The target is the Rieske iron-sulfur subunit of the cytochrome bc1 complex from Propionibacteriaceae.

Here is its sequence: MPYDRRTLLFTTSLAVAAVGLSSCRASGPTEPDPSAEALSMPLAEVPVGGGVILTDDPYVVTQPTAGEVKAFSNVCTHQHCPLSRVDGSEIICDCHGSRFSITDGSVTNGPARDPLPSYPARVEGDTVHVN

And here is our starting minibinder: QFIKFAKNPKNVKKILNKYGKKIKILKKPFIYEDDEFVSIIYFAKDEDGKRYQLIFPYPNEDFYEDYEDYDERKVFLGIPIEKKELKRKQIKLQ

In silico complex, binder last:
């Protein structure tokens, strides 16, 4: 009798897919590199309704509505290409055409399947703090 | 192994200097991992002040056979053309 958990998952894969329990947690990278340092930048550098891809840190910083900031990994979840730009409400990867929402990092156009990992971000006065 | 090679900044610096620029690594690398890949990410600048994001992706052990034709020596080099845009460049390691 197999006590291997992988064997159990095989035998119930069709029924488990209907349950969707594994889809309830965010797919893809879940944690920032613990060696990443905190970042501060002027809020004025983050376009409202858009965002900016940083060149010195592994982040995309977005401002979906005035005063509300978000931060995501700037690495595409498809095959780890660097993200190319923010265009309106989308973050664009030119490698294979993946796009992501500035609001929550969710995939808006494949081939990527997983959202961008999020990082803590907040506004204090006129300054954005990330991680 | 590729990960061990890429974690050593001396190896990365030798690669970048081979492409005709004296490159300064700005900070210690980040490790970025998902189910399919582990990547080591450096940020660097050259003497002209241009910025680079260097990504050394490697398929995870569980998915290596799914990527048999993957060239594990690929490097993605982001060179900003404008403040909000990166220019990708792939280089191969020896």

Every structure and outcome we discuss is a computed view of the interface, not a laboratory measurement.

## Mutant 1

We begin with Lys28Arg, Phe30Met, Phe37Leu and Pro80Val. In the starting binder, our first incumbent, Lys28 touches target Ser35, Phe30 covers target Asp33, Ala36 and Pro58, Phe37 meets target Gln79 and His80, and Pro80 rests on target Thr55.

The predicted effect on binding is negative. No reliable pose emerges, so we can only suspect that the two aromatic rings are missed.

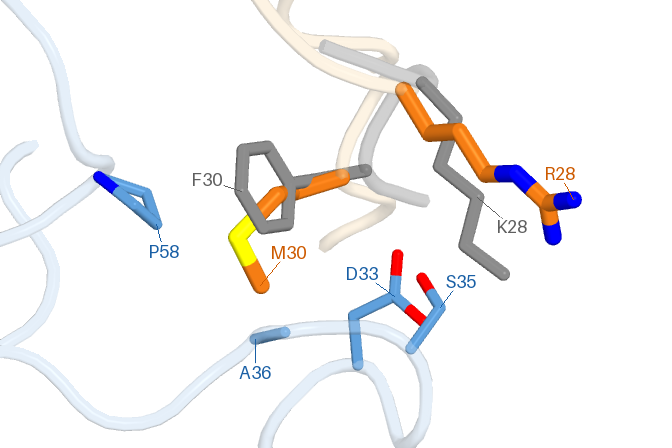
Phe30Met and Lys28Arg are overlaid on the earlier pose near target Asp33, Ser35 and Pro58, with old side chains gray, new ones orange and target residues blue. Here and below, any dashes link polar atoms that lie close in one sampled model; the description keeps to bonds found in a majority of the models.

## Mutant 2

Phe43Met replaces a ring on the binder's second strand that lies against the target loop from Thr55 to Pro58.

With this substitution, predicted affinity falls, and the binder's placement becomes uncertain. Methionine is hydrophobic too, so the loop may need the ring's flat shape.

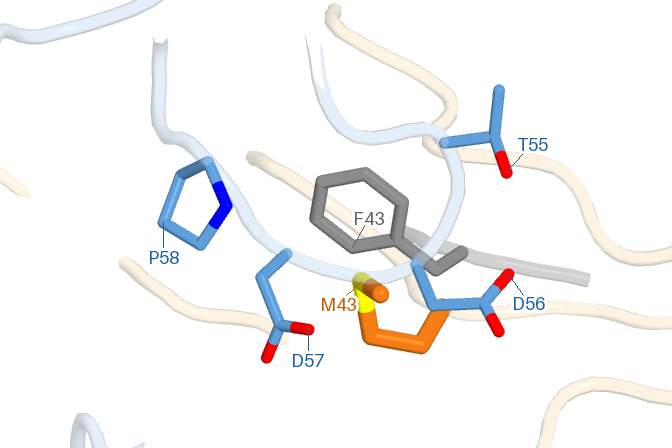
Phe43Met is overlaid on the earlier pose beside target Thr55 to Pro58.

## Mutant 3

Next come Glu33Tyr, Ser39Gln, Tyr52Lys and Gln53Asn. Binder Ser39 hydrogen-bonds to target His80, and Gln53 to target Asn74; the other two make no steady contact.

According to the prediction, the set makes the binder worse at holding the target. There is no trustworthy complex to inspect, but lengthening one hydrogen-bonding side chain and shortening another could misalign both.

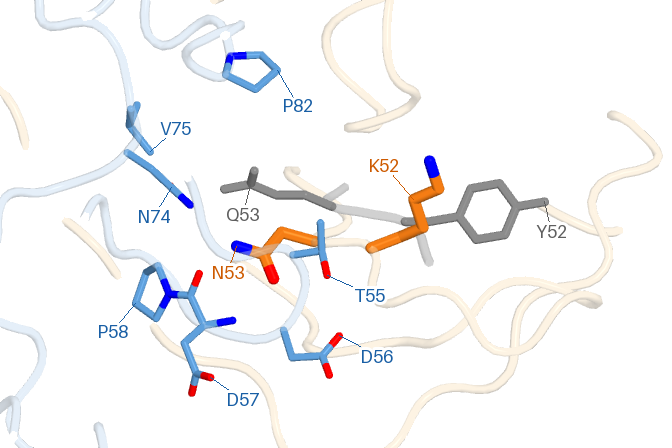
Gln53Asn and Tyr52Lys are overlaid on the earlier pose near target Thr55 and Asn74.

## Mutant 4

Phe43Arg puts a positive charge where the binder's ring meets the target loop carrying Asp56 and Asp57.

According to the structural model, this decreases binding. Despite the nearby acids, no dependable pose appears, suggesting that opposite charge cannot replace the ring's packing.

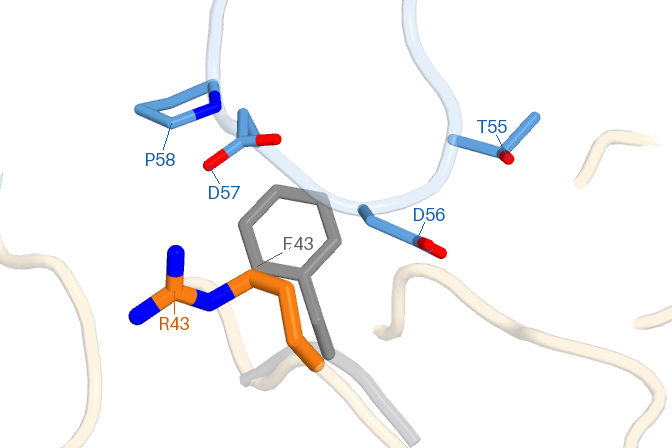
Phe43Arg is overlaid on the earlier pose beside target Asp56 and Asp57.

## Mutant 5

Gln53His changes the binder's third-strand residue that hydrogen-bonds to target Asn74.

So, mutant versus incumbent: the mutant is predicted to bind more weakly. Its position is unresolved, but a rigid imidazole plausibly cannot match the reach of glutamine's amide.

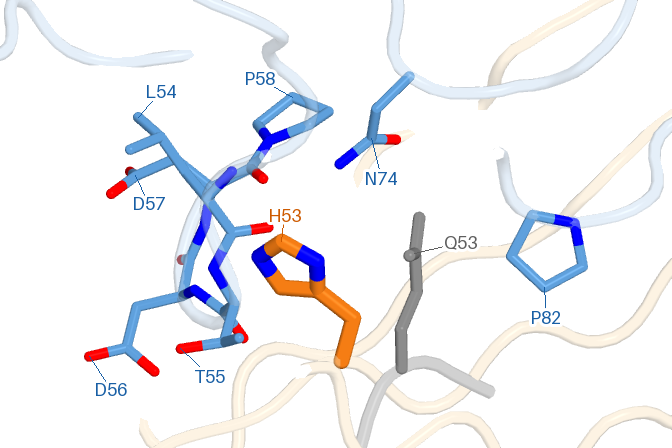
Gln53His is overlaid on the earlier pose near target Leu54, Thr55 and Asn74.

## Mutant 6

Now take Leu26Val, Phe30Arg, Ile55Arg and Tyr67Asp. Binder Phe30 and Ile55 lean on target Pro58 and Pro82 respectively, while binder Leu26 and Tyr67 graze target Asp56 and Gln79.

If these substitutions are made, the binder is expected to bind worse. The model finds no convincing arrangement. Putting arginines into hydrophobic contacts may be costly, though no substitution is isolated.

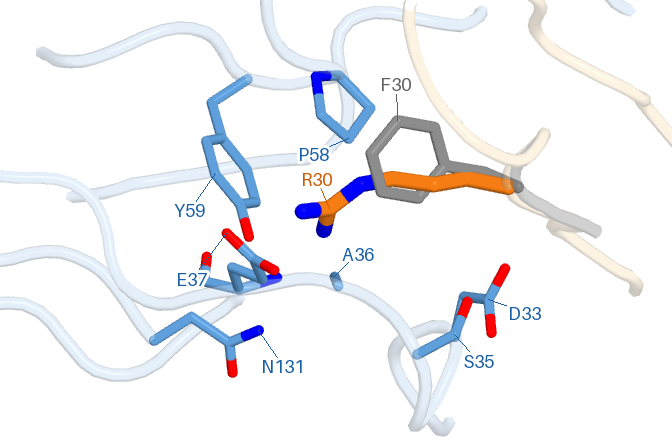
Phe30Arg is overlaid on the earlier pose near target Asp33, Ala36 and Pro58.

## Mutant 7

Ile55Phe enlarges a side chain on the binder's third strand that touches target Pro82.

The predicted effect on binding is strongly positive, and this becomes the incumbent. The ring reaches target Asn74 as well as Pro82. Binder Gln53 gains hydrogen bonds to the backbone of target Leu54 and Thr55, and binder Pro57 meets target His80. The ring probably fills spare room and seats the whole strand better.

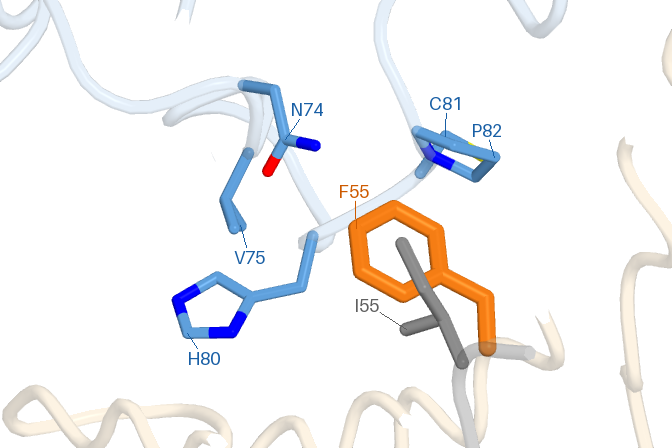
Ile55Phe is shown in the new pose near target Asn74 and Pro82.

## Mutant 8

We combine Tyr32Leu, Phe37Trp, Leu77Ile and Arg88Trp. Binder Tyr32 touches target Val75, His80 and Pro117, and Phe37 touches target Gln79 and His80. Binder Arg88 meets target Pro82 and hydrogen-bonds to the backbone of target Leu83, while binder Leu77 has no steady contact.

With these substitutions, predicted affinity rises, and all four carry forward. Leu32 lets go of target Pro117, Trp37 keeps the same partners, and Trp88 retains only target Pro82. The broad tryptophans may cover more surface, but we cannot divide the credit.

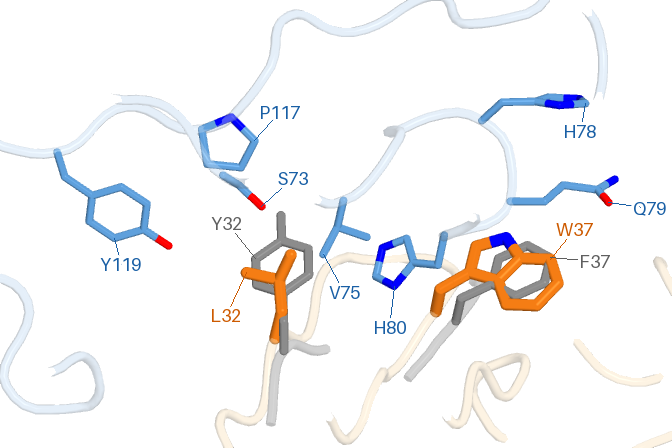
Tyr32Leu and Phe37Trp appear with target Val75, Gln79, His80 and Pro117.

## Mutant 9

Pro80Glu alters the binder's fourth strand, where the proline no longer steadily touches the target.

According to the prediction, it makes the binder better at holding the target, so we keep it. Glutamate makes no steady contact either. Perhaps removing proline, which lacks a backbone amide hydrogen, steadies the strand.

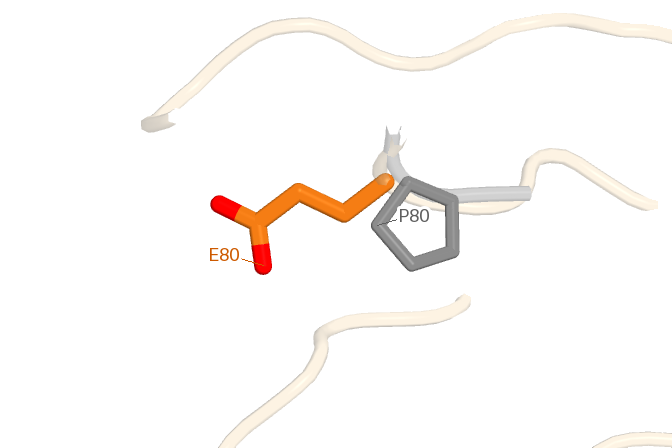
Pro80Glu appears with no target residue close enough to draw.

## Mutant 10

Gln53Leu and Pro57His come together. Binder Gln53 hydrogen-bonds to target Leu54, Thr55 and Asn74, while Pro57 skims target Gln79 and His80.

According to the structural model, the pair sharply decreases binding, leaving no credible pose. Leucine's side chain cannot hydrogen-bond, which is a likely cause, although the histidine may contribute.

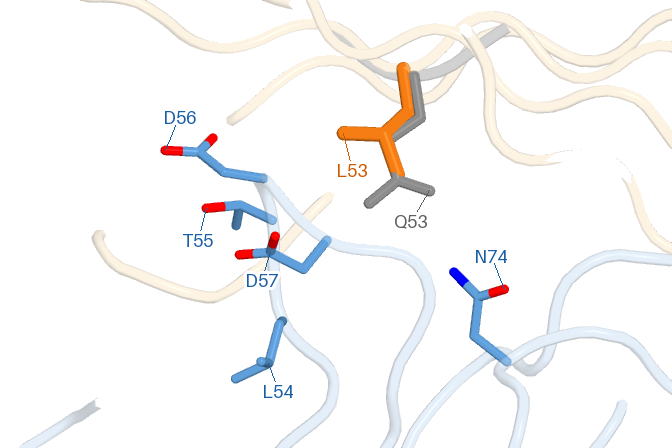
Gln53Leu is overlaid on the earlier pose near target Leu54, Thr55 and Asn74.

## Mutant 11

Pro9Glu changes a helical binder residue with no steady target contact.

So, mutant versus incumbent: they are predicted to bind about equally, and the incumbent stays. Glutamate finds no partner here either; removing a proline does not automatically help.

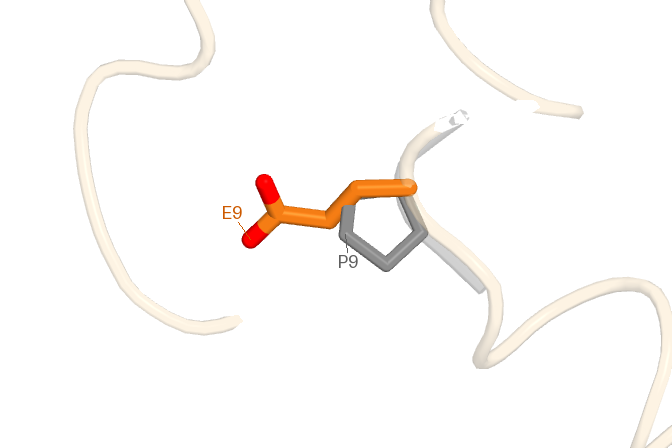
Pro9Glu appears with no target residue nearby.

## Mutant 12

Phe43Trp enlarges the binder ring lying on target Asp56, Asp57 and Pro58.

If we make it, the binder is expected to bind worse. Tryptophan keeps those partners, but contacts change elsewhere: binder Trp37 gains a hydrogen bond to the backbone of target His78, while binder Gln53 loses its bond to target Asn74. The extra bulk may disturb the neighboring fit.

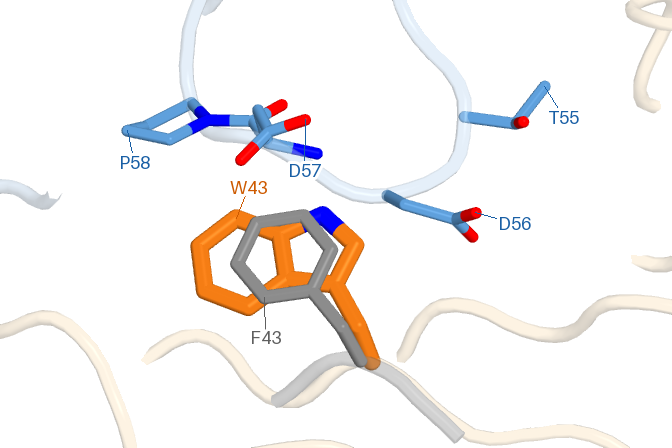
Phe43Trp appears beside target Thr55 to Pro58.

## Mutant 13

Next are Val38Ser and Glu72Asn. Binder Val38, on the second strand, only brushes target His80, and binder Glu72 sits in a loop without steady contact.

The predicted effect on binding is positive, and both carry forward. Ser38 remains marginal, but its neighbor Ser39 gains a backbone hydrogen bond to target His80, and binder Phe30 reaches target Ser35. A small strand adjustment could explain this, though either substitution might be responsible.

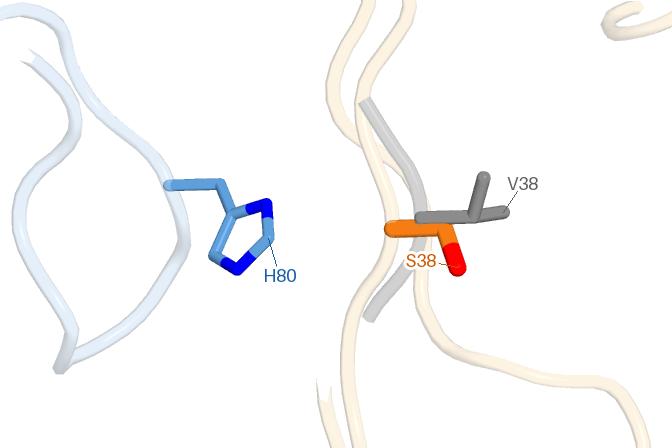
Val38Ser appears beside target His80.

## Mutant 14

Now consider Phe30Tyr, Phe43Trp, Phe55Ile and Glu85Lys. Binder Phe30 and Phe43 share target Pro58, Phe55 covers target Val75, Cys81 and Pro82, and Glu85 grazes target Thr55.

With these substitutions, predicted affinity holds roughly steady, and the incumbent stays. Ile55 retains only target Pro82, but Tyr30 hydrogen-bonds to target Asp33 and Tyr119, and Trp43 to the backbone of target Thr55. New polar contacts may offset the lost packing.

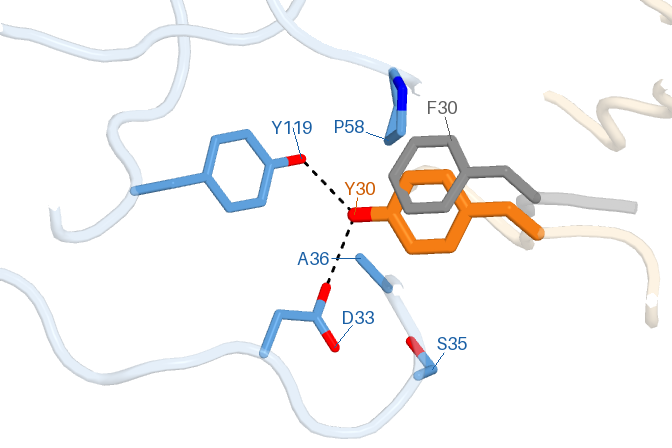
Phe30Tyr appears with target Asp33, Pro58 and Tyr119.

## Mutant 15

Glu85Leu removes a charge from the binder's fifth strand, where glutamate scarcely reaches target Thr55.

According to the prediction, the binder becomes worse at holding the target. Leucine finds no steady partner, and binder Gln53 loses its hydrogen bond to target Asn74. The cost looks indirect, and its route is unclear.

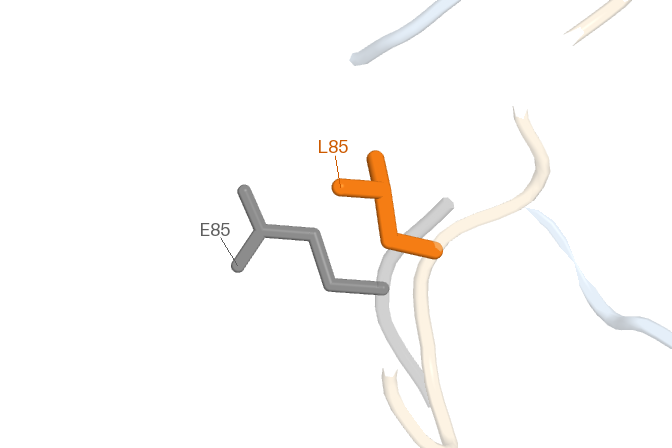
Glu85Leu appears with no target residue in drawing range.

## Mutant 16

Trp37His shrinks the binder ring resting on target Gln79 and His80.

According to the structural model, this decreases binding. Histidine touches the same residues, so the contacts alone do not explain it; a smaller, more polar ring probably buries less surface.

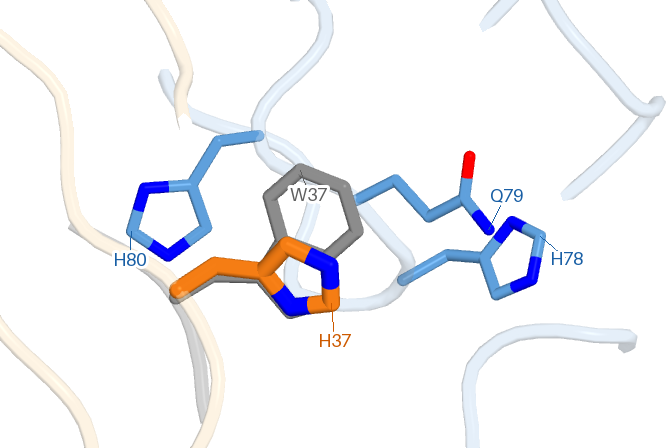
Trp37His appears with target His78, Gln79 and His80.

## Mutant 17

Lys84Leu replaces a binder loop residue that forms a salt bridge with target Glu45.

So, mutant versus incumbent: the mutant is predicted to bind far more weakly. Leucine has no steady contact, the binder shifts, and its Phe30 leaves target Ser35 and Ala36 for Tyr119. The salt bridge may anchor the binder's orientation.

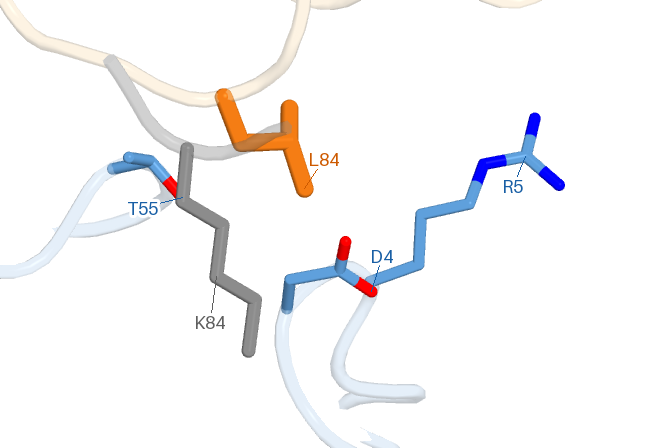
Lys84Leu is shown in the new pose with target Asp4, Arg5 and Thr55.

## Mutant 18

Phe43Leu puts a branched side chain in place of the binder ring on target Asp56, Asp57 and Pro58.

If we make it, the binder is expected to bind far worse. Leucine misses target Pro58, which binder Ile41 now touches, and binder Lys27 loses its salt bridge to target Glu37. Taken with methionine, arginine and tryptophan, this suggests that the site prefers a flat ring of phenylalanine's size.

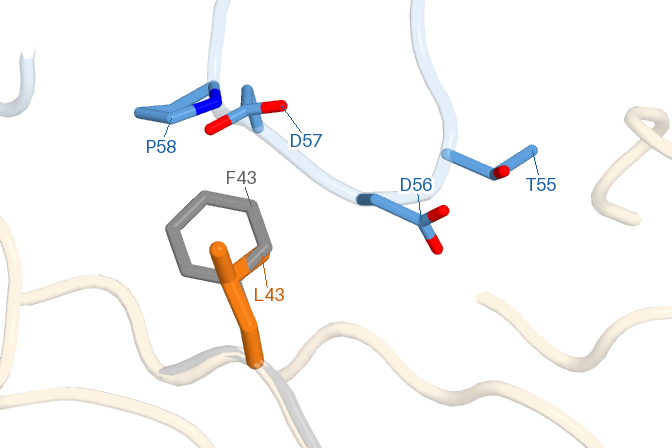
Phe43Leu is shown in the new pose beside target Thr55 to Pro58.

## What this target wants

The best design is mutant 13, predicted to bind far better than the start. It carries Tyr32Leu, Phe37Trp, Val38Ser, Ile55Phe, Glu72Asn, Leu77Ile, Pro80Glu and Arg88Trp.

Here is its sequence: QFIKFAKNPKNVKKILNKYGKKIKILKKPFILEDDEWSSIIYFAKDEDGKRYQLFFPYPNEDFYEDYEDYDNRKVFIGIEIEKKELKWKQIKLQ

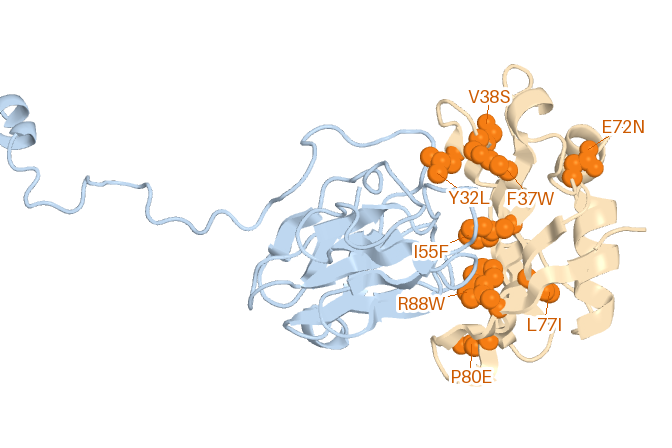
The final complex shows the target in pale blue and the binder in pale orange, with substituted side chains as orange spheres.

The predictions favor binder strands that lay aromatic rings against the target's loops: Phe55 on target Val75, Cys81 and Pro82, Phe43 on target Asp56 to Pro58, and tryptophan rather than histidine at 37, on target Gln79 and His80. A ring at binder position 30 also looks useful, though it is never tested alone.

Around those rings, they favor well-placed polar groups: binder Gln53 bonding to target Asn74 and nearby backbone, binder Lys84 pairing with target Glu45, and probably binder Ser39 bonding to target His80. Away from the interface, they prefer glutamate to proline at binder position 80.

They argue against resizing or charging the binder's Phe43, replacing its Gln53, or trading its Lys84 or Glu85 for leucine.